Side-chain replacements in a nanobody against a DUF4258 domain-containing protein

The target was a DUF4258 domain-containing protein, or possibly one domain of it: MELRFYLDSATGQPHIRNHGVDEEEVEDVLTNPGEDRPGRDGSRVAIGRTASGRYLKVVYVRDPKQDSVFVITAYELRGKPLLAYRRRQRRKHR

The starting nanobody, numbered sequentially rather than by an antibody scheme, was: EVQLVESGGGLVQPGGSLRLSCAASGFIDYVNPMYWVRQAPGKGLEWVSEIYGPGGNTKYADSVEGRFTISRDNAKNTLYLQMNSLRPEDTAVYYCAKFVGTDPDGGDYKISRGQGTLVTVSS

Co-folded model of the target and the binder:
């Protein structure tokens, strides 16, 4: 899977770094998301767990080739949104 | 705020050519991608082509690769799509688009795109 990331225009670095998220963590989630659904304006939203155990919400767009995506943003899911996600996963899989 | 206005659409015969323009205004960064997307009658939105990075790297959908060429003129803040060897299945409204703004809550990113320009390929 080829990933490209929205870049912070001031630093030239991926915008996700401003949220304490790195590219490898986003790849973890997108490779095997727990939830992946339509977002707005043609985007998609994935939620899943990284190898280190963090939970991320990832907003992305599919490129026309199935193995390529453009990542708009990502951030760690915590608190009530995380608990709601975990509850949905328990009902869906177990 | 980025504003985008597409032009250059029209009626053309199969095998013909058209060049679309997208005039951009507001703050434009050339690091993040700009796109051409299209919507055929009764169909969903289809990604067509993308240009990104200061060096102007390009990507194309398989259905248009070899026939369409995306380019930009940074001095004029204008994005182009040169469409050659047009086919009836290329009939669509064409939009240029750019993702602007991101939000830590994951809900407030924005796609800026114009009203579109109609391309009709018919004999």
């Amino acid at each position: 899977m080829e990933l490209r990331f929205y870049l912070d225009s001031a630093t030239g670095q991926p915008h996700i770094r401003n949220h304490g998220v790195d590219e490898e963590e986003v790849e973890d989630v997108l490779t095997n998301p727990g939830e992946d659904r339509p977002g707005r304006d043609g985007s998609r939203v994935a939620i899943g767990r990284t190898a280190s155990g963090r939970y991320l919400k990832v907003v992305y767009v599919r490129d026309p080739k199935q193995d390529s995506v453009f990542v708009i943003t990502a951030y760690e899911l915590r608190g009530k949104p995380l608990l709601a996600y975990r509850r949905r996963q328990r009902r869906k899989h177990r | 705020e980025v504003q985008l206005v597409e032009s250059g659409g029209g009626l053309v015969q199969p095998g013909g050519s058209l060049r679309l323009s997208c005039a951009a205004s507001g703050f434009i960064d050339y690091v993040n991608p700009m796109y051409w997307v299209r919507q055929a009658p009764g169909k969903g939105l289809e990604w067509v082509s993308e240009i990104y990075g200061p060096g102007g790297n390009t990507k194309y959908a398989d259905s248009v690769e070899g026939r369409f060429t995306i380019s930009r003129d940074n001095a004029k803040n204008t994005l182009y799509l040169q469409m050659n060897s047009l086919r009836p299945e290329d009939t669509a409204v064409y939009y240029c688009a750019k993702f602007v703004g991101t939000d830590p809550d994951g809900g407030d990113y924005k796609i800026s795109r114009g009203q579109g320009t109609l391309v009709t390929v018919s004999s």

Every structure, and every verdict on whether a change helped binding, was computed rather than measured.

The first mutant changed the nanobody's asparagine 32 to glycine in CDR1 and glycine 106 to serine in CDR3, and was predicted to be less able to bind the target. Neither it nor the starting nanobody could be placed reliably on the target, so no contacts explained the loss. The starting sequence remained the working design.

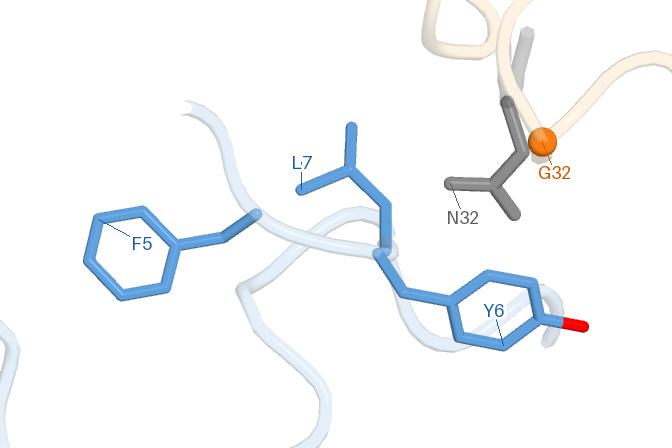
Asparagine 32 to glycine is shown with target Phe5, Tyr6 and Leu7, with the old side chain gray, the new residue orange and the target's residues blue. Dashes in these pictures mark polar contacts in a single prediction; a bond that most other predictions lack is treated as absent in the text.

Phenylalanine 99 to tyrosine and isoleucine 111 to leucine, both in CDR3, were tried next, and modelled binding rose sharply. A well-defined complex appeared, in which binder Tyr99 lay against target Val61 and Ile72 and hydrogen-bonded to the backbone of target Asp41. Binder Leu111 rested on that same aspartate and bonded to it through its own backbone. Tyrosine's hydroxyl may have anchored a ring already suited to the nonpolar patch, although the two replacements were not tested apart. This mutant became the working design.

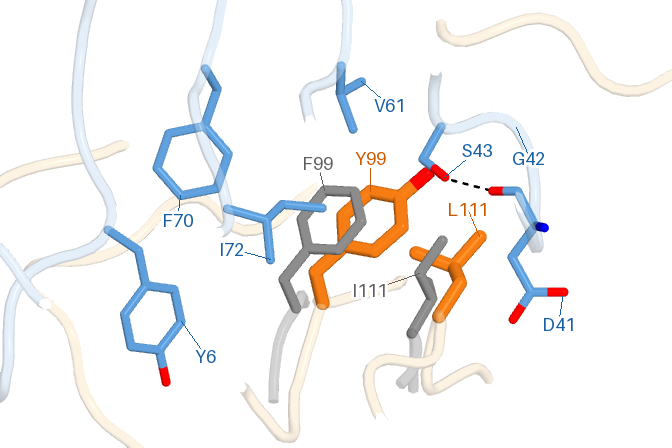
Phenylalanine 99 to tyrosine and isoleucine 111 to leucine are shown with target Asp41, Val61 and Ile72.

Aspartate 105 to serine and glycine 107 to threonine were evaluated in CDR3, and the result was a tighter predicted binder. Asp105 had only grazed target Lys57 and Tyr75, whereas the Ser105 backbone hydrogen-bonded to target His19. Position 107 traded a backbone bond to target Arg40 for packing against target Tyr75. The backbone of binder Gly106 gained bonds to target His15 and Thr73, and binder Lys59 gained a salt bridge to target Asp63, while binder Thr102 let go of target Tyr6 and His15. The loop seemed to have settled into a better fit, and both replacements were carried forward.

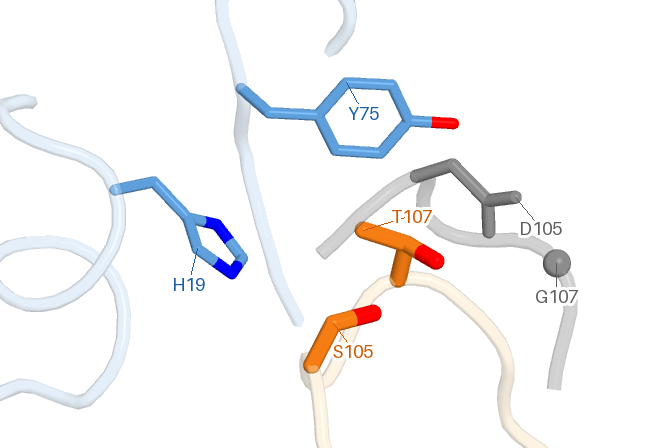
Aspartate 105 to serine and glycine 107 to threonine are shown with target His19 and Tyr75, the old binder laid onto the new pose.

Swapped into the working design, phenylalanine 27 to glutamine in CDR1 and tyrosine 99 to threonine greatly impaired computed binding. Position 27 lost only a glancing contact with target Ser9. Thr99 touched target Tyr6 and Ile72 but lacked tyrosine's contacts with target Val61 and Asp41. Binder Tyr35 and Trp47 now met that valine, while binder Asp108 and Tyr109 lost polar links to target Arg40. Threonine was probably too short to do the tyrosine's job, and neither replacement was kept.

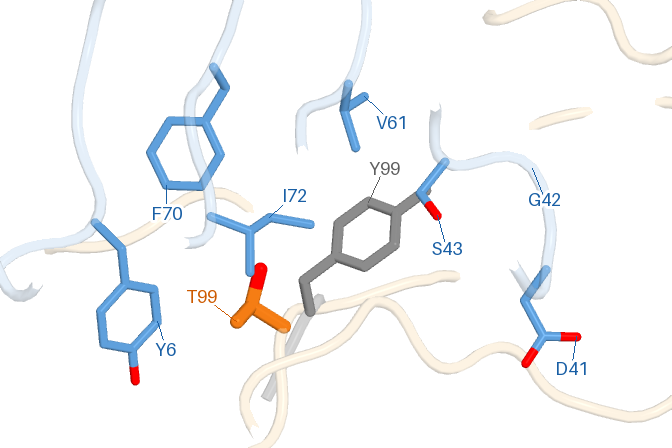
Tyrosine 99 to threonine is shown with target Tyr6, Asp41, Val61 and Ile72.

The binder with aspartate 29 to tryptophan in CDR1 and leucine 111 to asparagine was expected to bind far less avidly. Asp29 had brushed target Tyr6, and Leu111 had leaned on target Asp41. The mutant had no dependable placement, and either the bulk of tryptophan or the loss of leucine's packing could have been responsible. The working design stood.

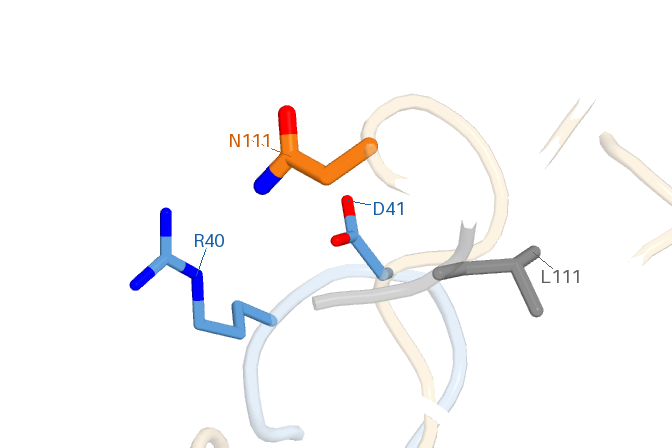
Leucine 111 to asparagine is overlaid on the earlier pose beside target Arg40 and Asp41.

Valine 31 to proline in CDR1 and tyrosine 99 to arginine were examined, and predicted binding was greatly diminished. Val31 had touched target Leu7, and Tyr99 had covered target Val61 and Ile72, but no clear complex emerged for the mutant. Proline may have distorted its loop, or arginine's charge may have been unwelcome on the nonpolar patch. Both were discarded.

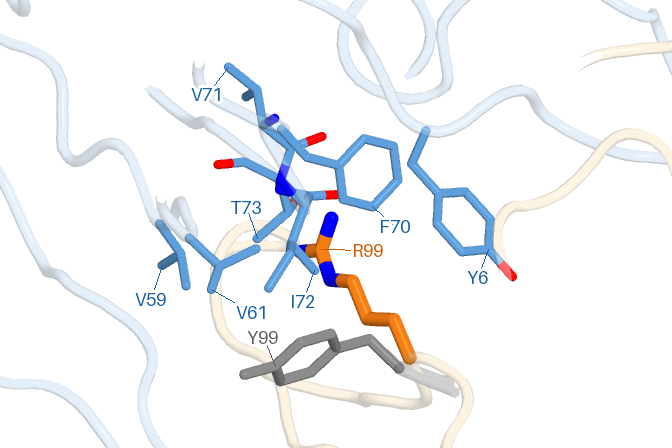
Tyrosine 99 to arginine is overlaid on the earlier pose beside target Val61, Phe70 and Ile72.

The mutant with valine 31 to methionine and, in CDR3, aspartate 108 to glutamate was predicted to be about as able to bind as the working design. Met31 sat against target Leu7 as valine had, and Glu108 preserved the salt bridge to target Arg40. Both sites appeared to accept a longer side chain of the same chemical kind. With no clear gain, the working design kept Val31 and Asp108.

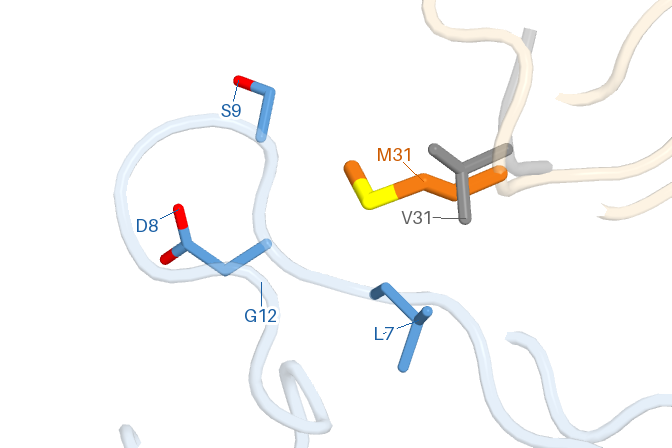
Valine 31 to methionine is shown with target Leu7, Asp8 and Ser9.

When asparagine 32 to methionine and proline 33 to leucine were tried in CDR1, modelled binding dropped steeply. Asn32 had rested on target Tyr6 and hydrogen-bonded to the backbone of target Leu7, while Pro33 had met target Phe70. The mutant's position was uncertain, but methionine lacks asparagine's amide and leucine lacks proline's rigidity, and either loss might have mattered. Neither replacement was retained.

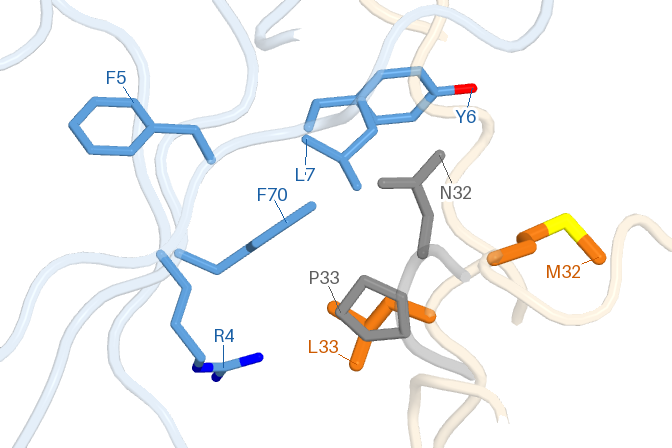
Asparagine 32 to methionine and proline 33 to leucine are overlaid on the earlier pose beside target Tyr6, Leu7 and Phe70.

Glutamate 50 to arginine in CDR2 and aspartate 108 to leucine were evaluated together and gave a much looser predicted binder. Glu50 had paired with target Arg4 and touched target Pro64, despite lying near the like charge of target Asp63. Arg50 paired with that aspartate instead, and binder Lys59 lost its own bridge to it. Leu108 gave up the salt bridge to target Arg40 and found no lasting partner. One new charge pair apparently could not repay those lost, and the mutant was set aside.

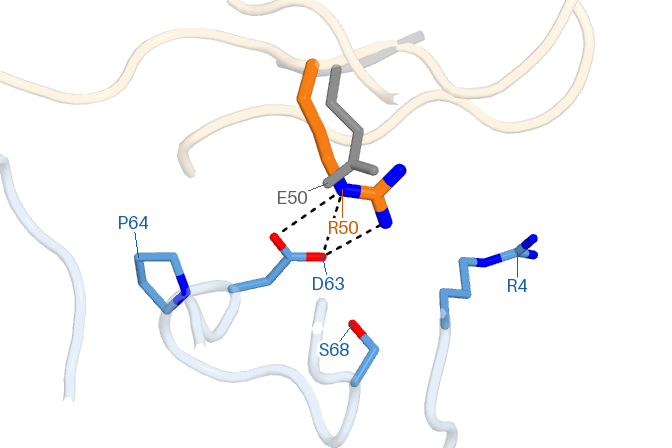
Glutamate 50 to arginine is shown with target Arg4, Asp63 and Pro64.

Introducing phenylalanine 27 to threonine and glutamate 50 to glutamine impaired computed binding. Position 27 lost its light touch on target Ser9. Gln50 hydrogen-bonded to target Arg4 and Asp63 in place of the salt bridge to that arginine, and binder Lys59 lost its bridge to target Asp67. The negative charge at position 50 was probably worth more than the repulsion it brought. The working design was unchanged.

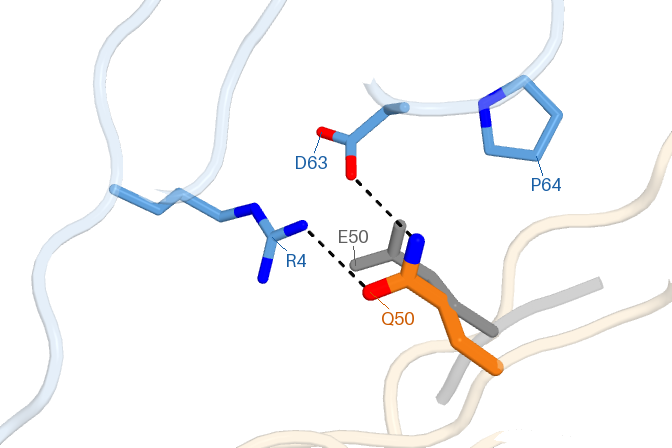
Glutamate 50 to glutamine is shown with target Arg4, Asp63 and Pro64.

With phenylalanine 27 to tyrosine and tyrosine 99 to leucine, the nanobody was expected to bind much less avidly. No trustworthy complex was obtained. Phe27 had made little contact, so the likelier cause lay at position 99, where leucine offered nonpolar bulk but no hydroxyl for the backbone of target Asp41. Both replacements were dropped.

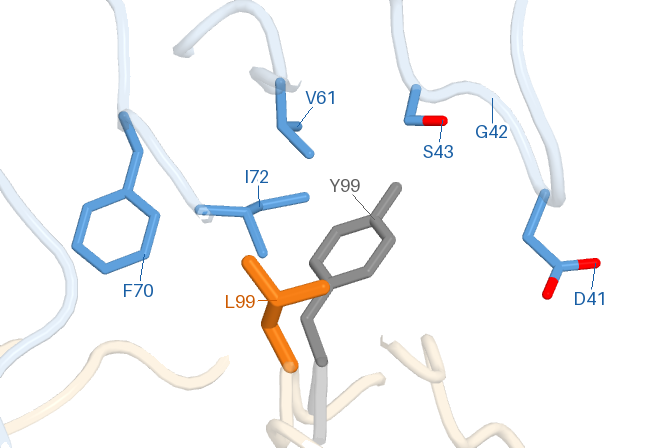
Tyrosine 99 to leucine is shown with target Asp41, Val61 and Ile72.

Tyrosine 52 to arginine in CDR2 and tyrosine 109 to arginine in CDR3 were examined, and predicted binding was severely weakened. Tyr52 had lain against target Arg4. Tyr109 had nestled among target Arg40, Ser43, Val59 and Ile72, hydrogen-bonding to the serine and to the arginine's backbone. The mutant could not be positioned reliably, perhaps because each replacement put a positive charge where a ring had met a target arginine. Both tyrosines stayed.

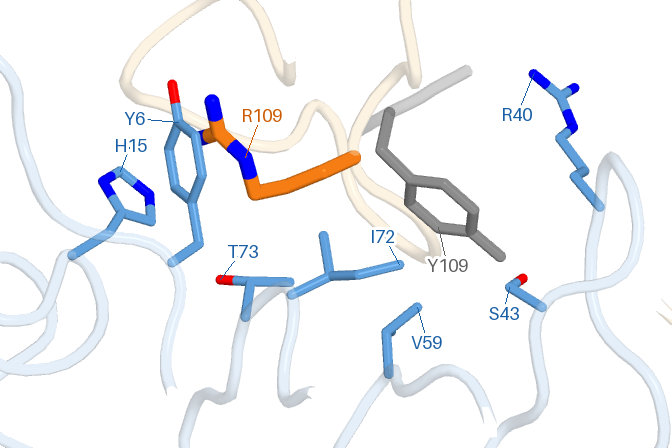
Tyrosine 109 to arginine is shown with target Arg40, Ser43, Val59 and Ile72.

Asparagine 32 to aspartate and, in CDR2, lysine 59 to glutamine were predicted to leave the nanobody far less able to bind. Lys59 had formed salt bridges with target Asp63 and Asp67 and a hydrogen bond with target Ser68. The mutant's contacts could not be determined. Glutamine lacked the charge for that acidic loop, and aspartate lacked the amide that may have held the backbone of target Leu7, so either could have contributed. Neither was kept.

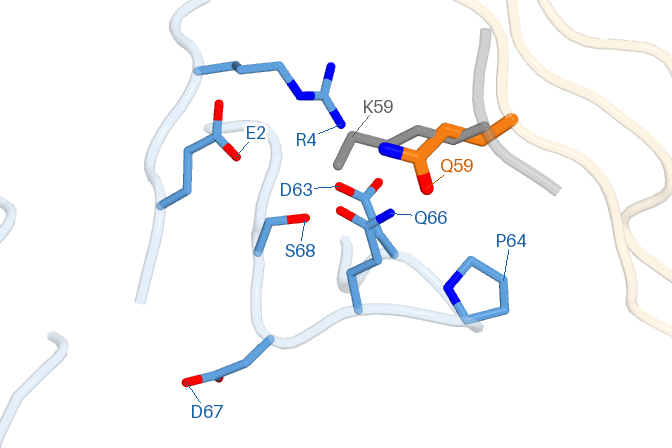
Lysine 59 to glutamine is shown with target Asp63, Asp67 and Ser68.

Asparagine 32 to glycine was tried with threonine 102 to aspartate in CDR3, and modelled binding fell sharply. No well-defined complex remained. Thr102 had no stable target partner in the working design, so losing asparagine's hold on target Tyr6 and Leu7 was a plausible cause, though the added charge could not be excluded. The working design stood.

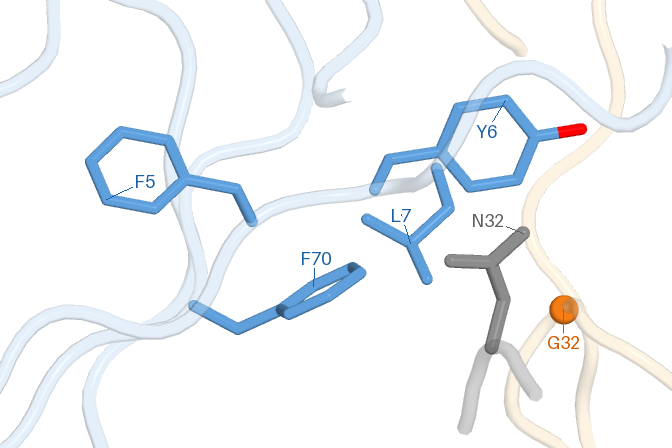
Asparagine 32 to glycine is shown with target Tyr6, Leu7 and Phe70.

Asparagine 32 to glycine was then evaluated with tyrosine 35 to alanine, also in CDR1, and the result was a far looser predicted binder. Tyr35 had only skimmed target Val61 and Phe70, and the mutant's placement was again unresolved. Every mutant lacking Asn32 had fared worse, which suggested that its side chain mattered, although it was never replaced alone. This pair was discarded too.

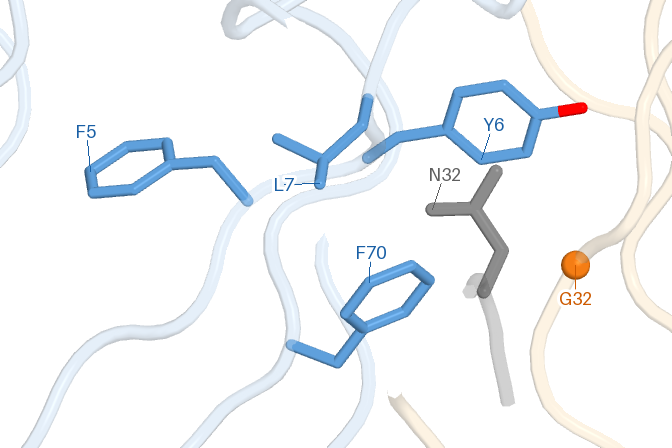
Asparagine 32 to glycine is overlaid on the earlier pose beside target Tyr6, Leu7 and Phe70.

Placed in the working design, tyrosine 52 to asparagine and tyrosine 109 to arginine badly impaired computed binding. Asn52 lost the contact with target Arg4. Arg109 left target Arg40, Ser43 and Val59 and lay against target Tyr6, His15 and Ile72, hydrogen-bonding to the histidine and to the isoleucine's backbone. These contacts apparently could not substitute for those of the two rings, and the mutant was not retained.

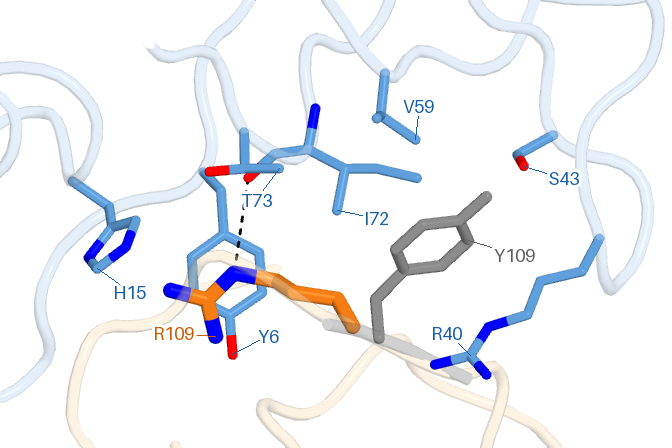
Tyrosine 109 to arginine is shown with target Tyr6, His15, Arg40 and Ile72.

The binder with isoleucine 28 to threonine in CDR1 and glycine 101 to leucine in CDR3 was expected to bind more avidly than the working design. Position 28 had no persistent target contact before or after. Gly101 had none either, but Leu101 pressed against target Tyr6 and His15, the rings that binder Thr102 had earlier released. Covering them plausibly helped, although an indirect effect of Thr28 remained possible. Both replacements were kept.

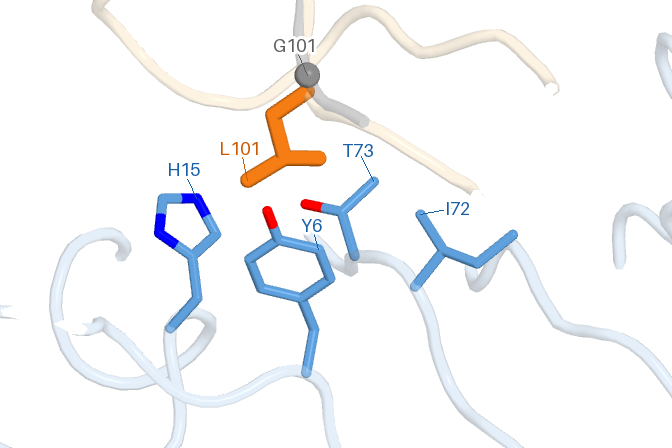
Glycine 101 to leucine is shown with target Tyr6, His15, Ile72 and Thr73.

This mutant was the best design overall and was predicted to bind far better than the start. Carrying Thr28, Tyr99, Leu101, Ser105, Thr107 and Leu111, its sequence was: EVQLVESGGGLVQPGGSLRLSCAASGFTDYVNPMYWVRQAPGKGLEWVSEIYGPGGNTKYADSVEGRFTISRDNAKNTLYLQMNSLRPEDTAVYYCAKYVLTDPSGTDYKLSRGQGTLVTVSS

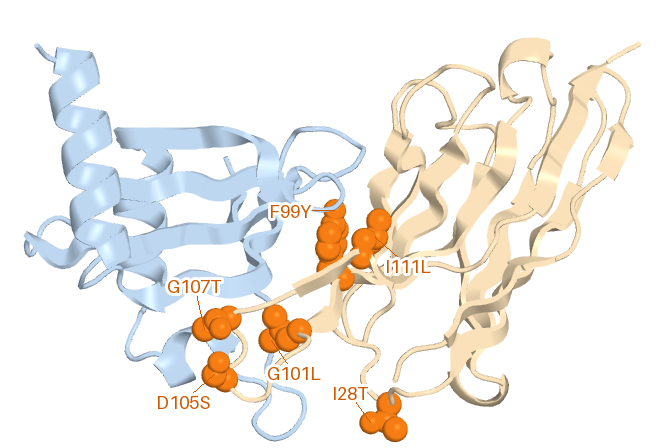
The whole final complex is shown with the target pale blue, the binder pale orange and the side chains that differ from the start as orange spheres.

The predictions favored a binder whose CDR3 combined packing with hydrogen bonds. Tyrosines at 99 and 109 covered target Val59, Val61 and Ile72 between them while bonding to target Arg40, Asp41 and Ser43. Around them, the preferred design had leucines at 101 and 111, serine, glycine and threonine at 105 to 107, and an acidic residue at 108 facing target Arg40. In CDR1, the predictions favored a nonpolar residue at 31, asparagine at 32 and proline at 33 against target Tyr6, Leu7 and Phe70. In CDR2, they favored glutamate at 50 and tyrosine at 52 for target Arg4, and lysine at 59 for target Asp63 and Asp67.

Because replacements came in pairs, each position's share was an inference. Even so, the predictions argued against replacing the interface tyrosines or Asn32, making position 111 polar, neutralizing or reversing the paired charges, and placing arginine opposite the target's own arginines.